# A minibinder against a class V aminotransferase

The starting design was an 87-residue minibinder that laid its second and third helices across a mostly helical patch of a class V aminotransferase from Actinomycetes.

Target sequence: MEQNPVSWFSAAHERVGDAREEMARLLGVDSSHLAFVFNVSAGASVVYQRFMSRGPVHTLVTDHGYGAVSMGARRLSQRTGGTFNVVSVPLNATSAEVVDILTEKMQNTPRGLLVIDQITSATARRFPANEICKKARELGFATLVDGAHSLGVLENPISLDADYWVGNLHKFACAPRGAALLYSRDADQELFPLIDSWGAELEFPRRFDHTGTMDTTAWLTAPFAWSLIDKMVGWDNVREWSSHLADEGEKILDAPLRQWMDNPFPDVGQKVGPLRLVRLPLGLGQTREQSDALRIPLIEATGIALSFTSFHGQGFLRFSTHIYNSLSDFDYLASEGIPLLYQWASQNSTESNI

Starting binder: GLHLILQFIPLLKELIKKVQNQQIKDVVKDLLQFVKENARSEQVYIVLEFLKAILIVRIQKGVSPEDEKTLREIIAAIEKILKAHNS

In silico complex, binder last:
């Protein structure tokens, strides 16, 4: 006979399961292939752990990948005695060139796990993830697609040709406290939550509905927040609006940027609507350490919070737009932020002569 | 705090009766249910912040004058809740 603690536990995982099913319906995928996870890093770690108990695992990533997902792939290879492989992709490579580059690299790399960004964080560009996954399958590679920036940005955000896909909900639906999704093309029954619970003996994805005492409010909230945007504004309009704001933002920034350089907006091969990349002047952000060091000083001086990245010896800032941004944010960046960044670039050149 | 969130519940019940657009009314009903179920969760503030932005965009895209008035009352209540939470 069930008691209050068991009944409470059953109700909690049933609510998560209902939210997962609704989220799958809203995204147009089969709910039996979808699980909530706390963030993209956790979702990627679930996939890496799934491969950890096998023999050597060779991994392949691009040089556009950063952070925990790429470090996890490296660790998987190190821990299993496989090789960690990186393919260099030019910033301006076309979608066809990206597919060709990755295909050639896979042909010359031991079969393993390819980890590919859908939208690159450091370089704000799109990769043709489904085409890459199809080639990877032909060549005997398993695939993990990092879709951290895809939900709310792409019309079809889940890469259905990937063996595994992960994506964040928090950027457009919830606060950073973390709702994310793990999609498994084959509903892989070797996927397990990183923290075991009462549901451990259930099938994927239902075992992921059980989190013990972890706070799942963000998961329960995600389908409501997604539906709210769709009903009140429409996701097609959100994507169009955010892309338009980014275009207008570039127009505002163009004149101040062109005072110092000819090509402030690099060719990234395939643009992402609301995410844009801007070159920094020489002397700023040429290494990851230099780019990481820019954020706090800019906030302290101006209140502006931006992402700064480095790629192939060039510094960048990356901005993104959402329905709640305004053109005055770009006016302020143009008048207060851009001149300060140029001042710092000049100071770095002068300080190197001291 | 929680006190302002609990006061938000009867306000939403009253405002639902005034909403003319059925789609907007259904959203306010869903919001009411969400607030009732999550009043004690930190996540309620996150949803309210997000909802405020969405309601502003909805007004900009056009609603009846009566529905605009109602939506602005909801926005004002949310702003009060968020201000108190952030102090």
């Amino acid at each position: 006979m069930e008691q209050n603690p068991v009944s409470w536990f059953s109700a909690a995982h049933e609510r998560v399961g209902d939210a997962r099913e609704e989220m799958a319906r809203l995204l147009g995928v089969d709910s039996s292939h979808l699980a909530f996870v706390f963030n993209v890093s956790a979702g990627a770690s679930v996939v890496y752990q799934r491969f950890m108990s096998r023999g050597p695992v060779h991994t392949l990533v691009t040089d556009h990948g950063y952070g925990a997902v790429s470090m996890g792939a490296r660790r998987l290879s190190q821990r299993t005695g496989g090789t960690f492989n990186v393919v260099s992709v030019p910033l301006n490579a076309t979608s066809a060139e990206v597919v060709d580059i990755l295909t050639e690299k896979m042909q010359n790399t031991p079969r393993g796990l390819l980890v590919i960004d859908q939208i690159t964080s450091a370089t704000a560009r799109r990769f043709p993830a489904n085409e890459i996954c199809k080639k990877a399958r032909e060549l005997g590679f398993a695939t993990l697609v990092d879709g951290a920036h895809s939900l709310g940005v792409l019309e079809n955000p889940i890469s259905l040709d990937a063996d595994y896909w992960v994506g964040n909900l928090h950027k457009f639906a919830c606060a950073p406290r973390g709702a994310a999704l793990l999609y498994s093309r084959d509903a892989d029954q070797e996927l397990f939550p990183l923290i075991d619970s009462w549901g451990a003996e259930l099938e994927f994805p239902r075992r992921f509905d059980h989190t013990g005492t972890m706070d799942t409010t963000a998961w329960l909230t995600a389908p409501f927040a997604w539906s709210l945007i769709d009903k009140m504004v429409g996701w097609d309009n959100v994507r169009e609006w955010s892309s338009h704001l980014a275009d207008e933002g570039e127009k505002i920034l163009d004149a101040p940027l062109r005072q110092w350089m000819d090509n402030p907006f690099p060719d990234v091969g395939q643009k992402v609507g609301p995410l844009r990349l801007v070159r920094l002047p020489l002397g700023l952000g040429q290494t990851r350490e230099q780019s990481d060091a820019l954020r706090i000083p800019l906030i302290e001086a101006t209140g502006i919070a931006l992402s700064f990245t480095s790629f192939h010896g060039q510094g960048f800032l990356r901005f993104s737009t959402h329905i709640y941004n305004s053109l005055s944010d770009f006016d302020y960046l143009a008048s207060e932020g851009i001149p300060l960044l140029y001042q710092w670039a000049s100071q770095n050149s002068t300080e190197s002569n001291i | 705090g929680l006190h302002l969130i609990l006061q938000f519940i009867p306000l939403l019940k009253e405002l639902i009766k005034k909403v003319q657009n059925q789609q907007i009314k259904d959203v306010v009903k869903d919001l009411l249910q969400f607030v009732k179920e999550n009043a004690r969760s930190e996540q309620v503030y996150i949803v309210l912040e997000f909802l405020k932005a969405i309601l502003i965009v909805r007004i900009q895209k056009g609603v009846s004058p009566e529905d605009e008035k109602t939506l602005r009352e909801i926005i004002a209540a949310i702003e009060k809740i968020l201000k108190a939470h952030n102090s």

Helix 2 set V27 against target L228, K231 and M232, paired D30 with target K231 in a salt bridge, and rested F34 on target T221 and F224. Helix 3 ran from Q43, beside target T217, to V57, beside target V233 and I323.

All structures and binding outcomes here were computed, and none was checked by experiment. Each candidate was compared with its parent sequence, meaning the best design up to that point.

## Helix 3 and the hydrophobic patch

The first candidate combined F to V at position 50 with V to Y at position 57, and the predicted binding call was a large gain. F50 had reached target F172, A225 and I229, whereas the smaller valine kept only I229. Y57 retained target V233 and I323 and added W241, plausibly because a long aromatic side chain could reach a tryptophan that valine could not. The binder also shifted, so neither mutation could take sole credit. Both were carried forward.

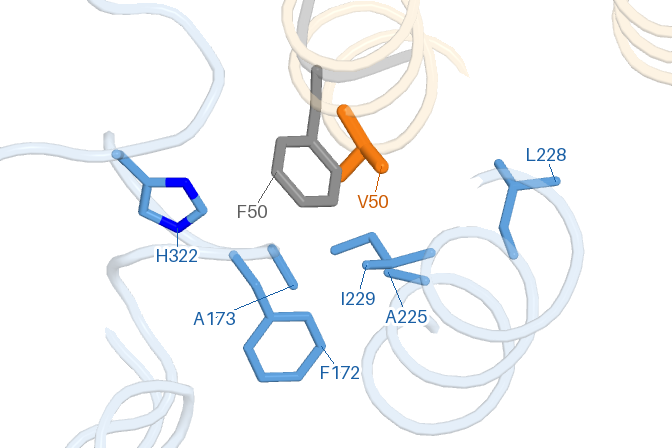
F to V at position 50 is shown near target F172, A225 and I229, with the old side chain gray, the new one orange and target residues blue. Here and below, any dashes link polar atoms that lie close in one sampled model; the text follows the consensus of the predictions, so the two can differ.

Versus this parent sequence, F to M at position 34 with I to L at position 46 was predicted to bind worse. Position 34 left target F224 for L228 and K231, while position 46 traded target T217 and A218 for F224 and A225. The salt bridge from binder D30 disappeared too. Losing the contact between aromatic rings may have hurt, though the pair did not isolate it. Neither mutation was kept.

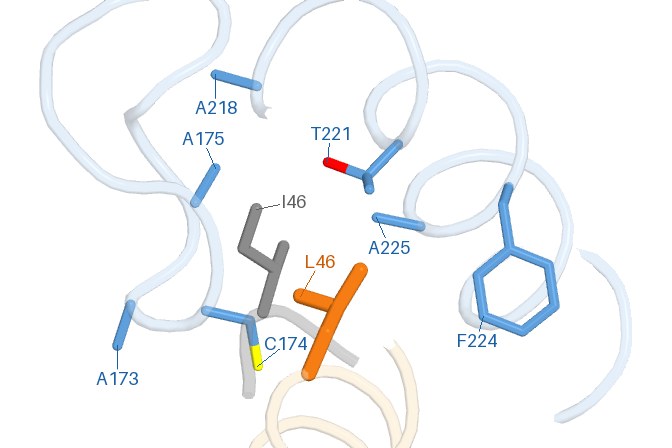
I to L at position 46 is shown with target A218, T221, F224 and A225.

## The two ends of helix 3

Introducing Q to L at position 43 and I to V at position 54 left predicted affinity about the same. Leucine could not make glutamine's hydrogen bonds to target T221 and the L220 backbone, but it lay against T221 and F224. The shorter V54 lost target I229 and only grazed M232 and V233. The binder moved, breaking the D30 salt bridge and bringing its L31 onto target M232. New nonpolar contacts may have offset the losses, and the parent sequence stayed.

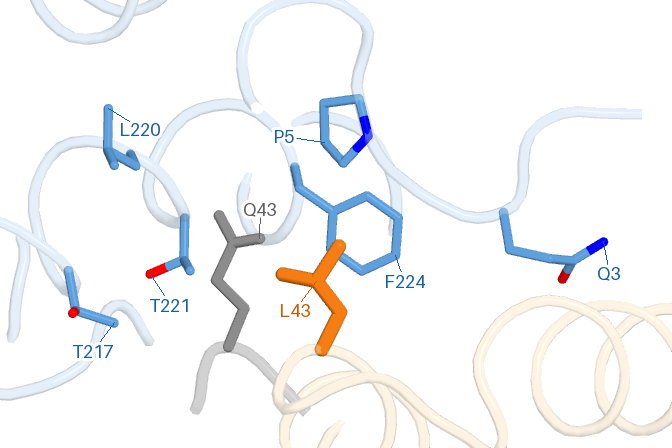
Q to L at position 43 is shown with target T217, L220, T221 and F224.

In the model, Q to R at position 43 with R to H at position 58 strengthened the interface. Arginine gave up glutamine's hydrogen bonds, reached the backbone of target H13 instead, and leaned on target T217. H58 preserved the hydrogen bond that R58 had made to the target M232 backbone, and binder F34 picked up target F9. A longer hydrogen-bond donor at 43 may have helped, but so may the more compact residue at 58. Both entered the parent sequence.

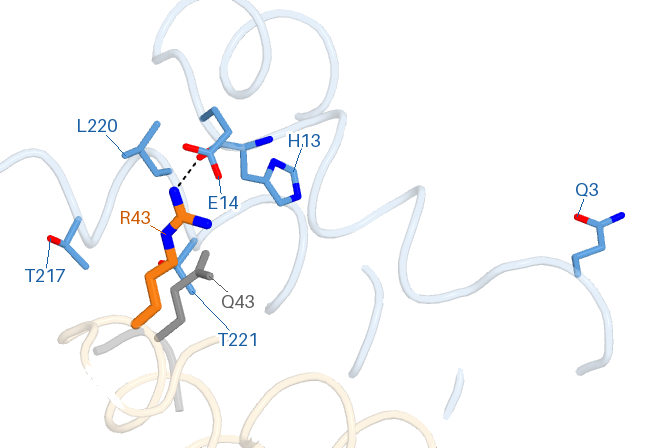
Q to R at position 43 is shown with target H13, E14, T217 and T221.

With K to E at position 61, the binder's hold was predicted to loosen sharply. Lysine had lain against target W241, which glutamate hardly reached, and the contacts with target F9 and H13 also went. A tryptophan ring generally suits lysine's long carbon chain and positive tip better than a short acid, a likely reason for the drop. K61 was retained.

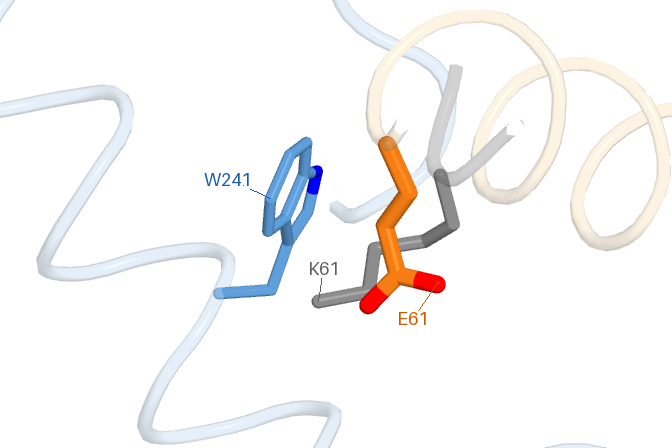
K to E at position 61 is shown beside target W241.

## Helix 2 and its neighbours on helix 3

The candidate carrying L to V at position 31 and I to L at position 46 underperformed the parent sequence in the prediction. V31 still touched target L228, and L46 kept target T217, A218 and T221 while adding A175. The contacts did not explain the loss, and both mutations were dropped.

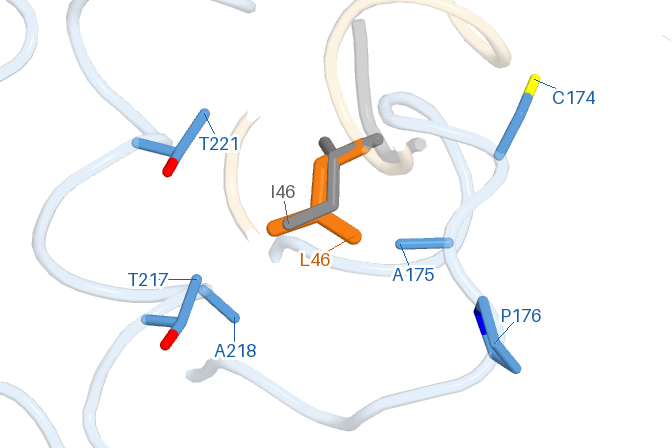
I to L at position 46 is shown with target A175, T217, A218 and T221.

For E to Q at position 37 with H to Y at position 58, the computed call was a loss. E37 had only brushed target V6, and Q37 found no lasting partner. Tyrosine kept the hydrogen bond to the target M232 backbone. More changed elsewhere: binder F34 left target F9 and met L228, K231 and M232, while binder V27 lost target M232 and binder R43 lost target H13. The cost may therefore have been indirect. The parent sequence stood.

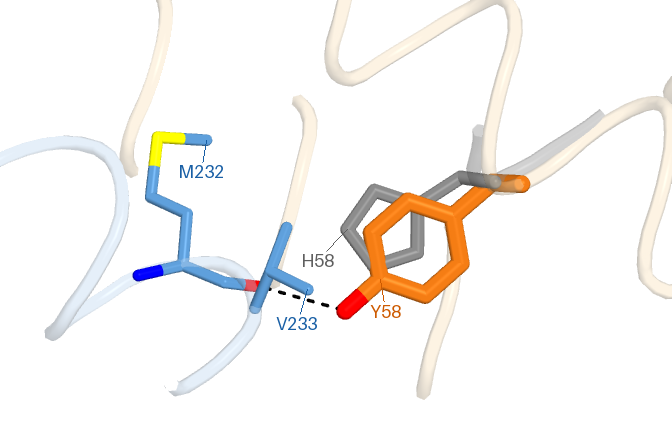
H to Y at position 58 is shown beside target M232 and V233.

Compared with the parent sequence, V to N at position 27 with F to L at position 34 was expected to bind worse. N27 still met target M232, putting a polar amide beside a greasy side chain. L34 exchanged target F9 and F224 for L228. The binder shifted and lost both the D30 salt bridge and the bond from R43 to target H13. Either mutation could have contributed, and neither was kept.

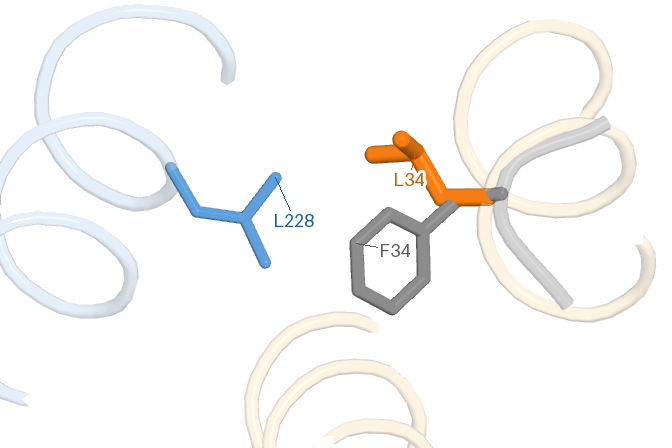
F to L at position 34 is shown near target L228, with the old binder overlaid on the new pose.

## Polar groups along helix 3

Introducing R to M at position 43 and Y to F at position 57 lowered predicted affinity. Methionine lay along target T217, L220 and T221 but could not donate arginine's hydrogen bond. F57 kept tyrosine's partners, target V233, W241 and I323, while binder F34 lost target F9. That pointed toward position 43, although the missing tyrosine hydroxyl could also have mattered. The pair was set aside.

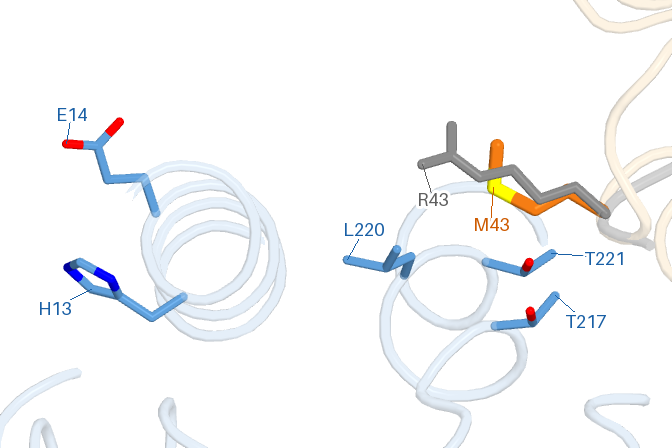
R to M at position 43 is shown with target H13, T217, L220 and T221.

On its own, R to E at position 43 weakened the modelled interface. Glutamate touched target T217 and T221, but the contacts with target H13 and F9 were lost. It cannot donate a hydrogen bond to a backbone carbonyl, and its charge may have sat poorly near target E14. R43 stayed.

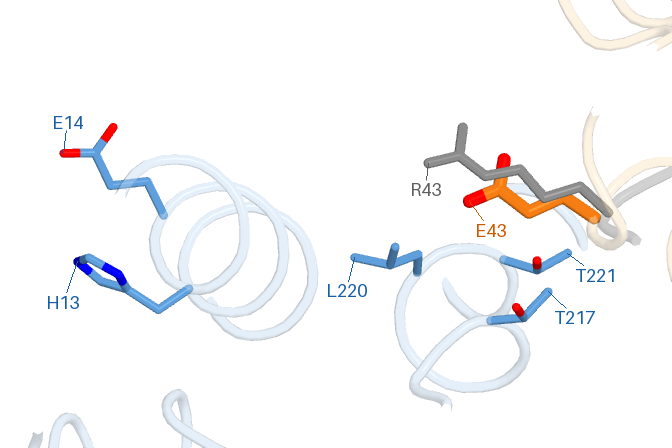
R to E at position 43 is shown with target H13, E14, T217 and T221.

## Helix 2 along target F224, K231 and M232

With D to G at position 30 and F to L at position 34 present, the predicted hold became far looser. Glycine removed the salt bridge to target K231 and a contact with target P5, while leucine again left target F9 and F224 for L228. The binder repositioned, and helix 3 lost some contacts as well. Removing a charge pair and an aromatic contact together probably left helix 2 poorly anchored, and the candidate was discarded.

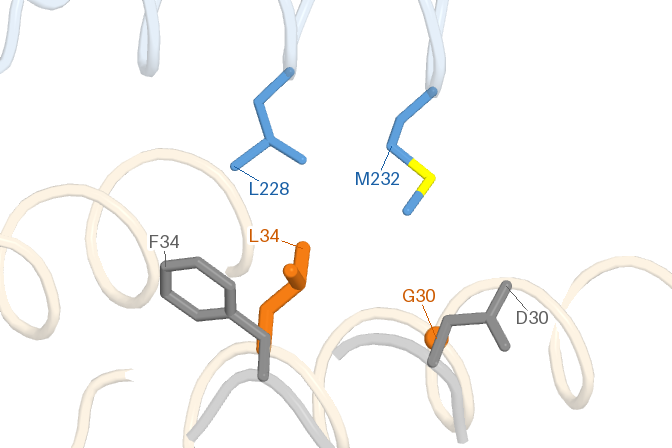
F to L at position 34 and D to G at position 30 are shown with target L228 and M232, the old binder overlaid on the new pose.

The candidate with V to G at position 27 outperformed the parent sequence in predicted binding. Valine had rested on target M232, whereas glycine only skimmed L228, K231 and M232. However, binder Q23 now touched target M232 and hydrogen-bonded to its backbone, and binder D30 settled against target K231. Glycine usually costs helix stability, but here less bulk may have let its neighbours approach. The contacts with target F9 and H13 vanished despite the gain, suggesting that neither was essential. G27 was carried forward.

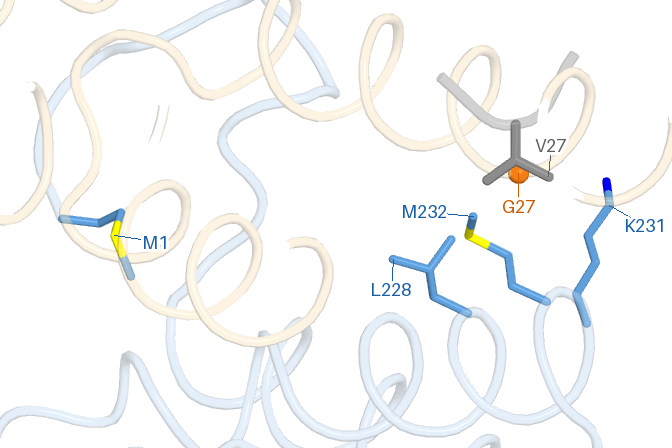
V to G at position 27 is shown with target L228, K231 and M232.

The predicted call for F to L at position 34 alone was a large loss. Leucine still touched target F224, but binder Q23, D30 and R43 no longer sat snugly against target M232, K231 and T221, respectively. The broad, flat ring seemed to seat both helices in a way leucine could not, consistent with every other candidate that replaced it. F34 was retained.

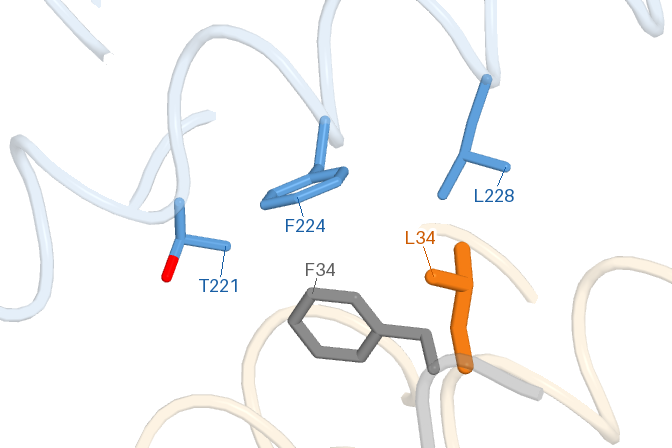
F to L at position 34 is shown with target T221, F224 and L228.

## The whole interface

The best design overall was the candidate that introduced G27, which also carried R43, V50, Y57 and H58. It was predicted to bind far better than the start, with a confidently modelled interface.

Final binder: GLHLILQFIPLLKELIKKVQNQQIKDGVKDLLQFVKENARSERVYIVLEVLKAILIYHIQKGVSPEDEKTLREIIAAIEKILKAHNS

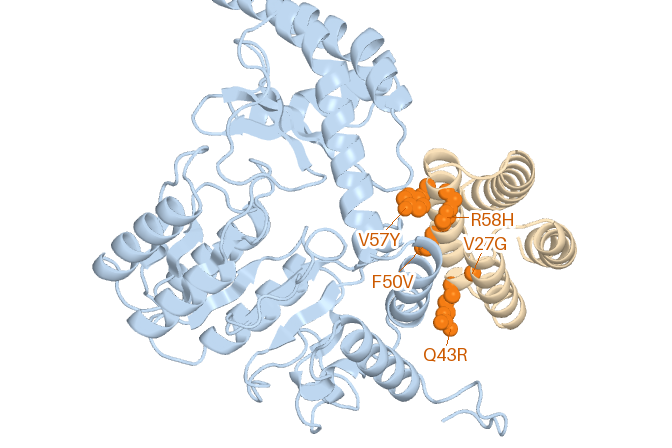
The final complex is shown with the target pale blue, the binder pale orange and the side chains that differ from the start as orange spheres.

The predictions most clearly favored an aromatic ring at binder position 34 against target F224, and lysine at 61 against target W241. They also preferred glycine to valine at 27, with binder Q23 and D30 engaging target K231 and M232, and arginine to glutamate at 43, where it finally hydrogen-bonded to target T221 and the L220 backbone.

Paired mutations gave less direct support for a small hydrophobic residue at 50, tyrosine at 57, histidine at 58, isoleucine at 46 and aspartate at 30. Binder I54 covered the nonpolar patch around target I229, while binder A53, I56 and Q60 met the target loop from I323 to S326, though those three were never varied.

The predictions argued against acidic residues at 43 or 61, leucine at 34 and, less certainly, methionine at 34, leucine at 46 and removal of the D30 side chain.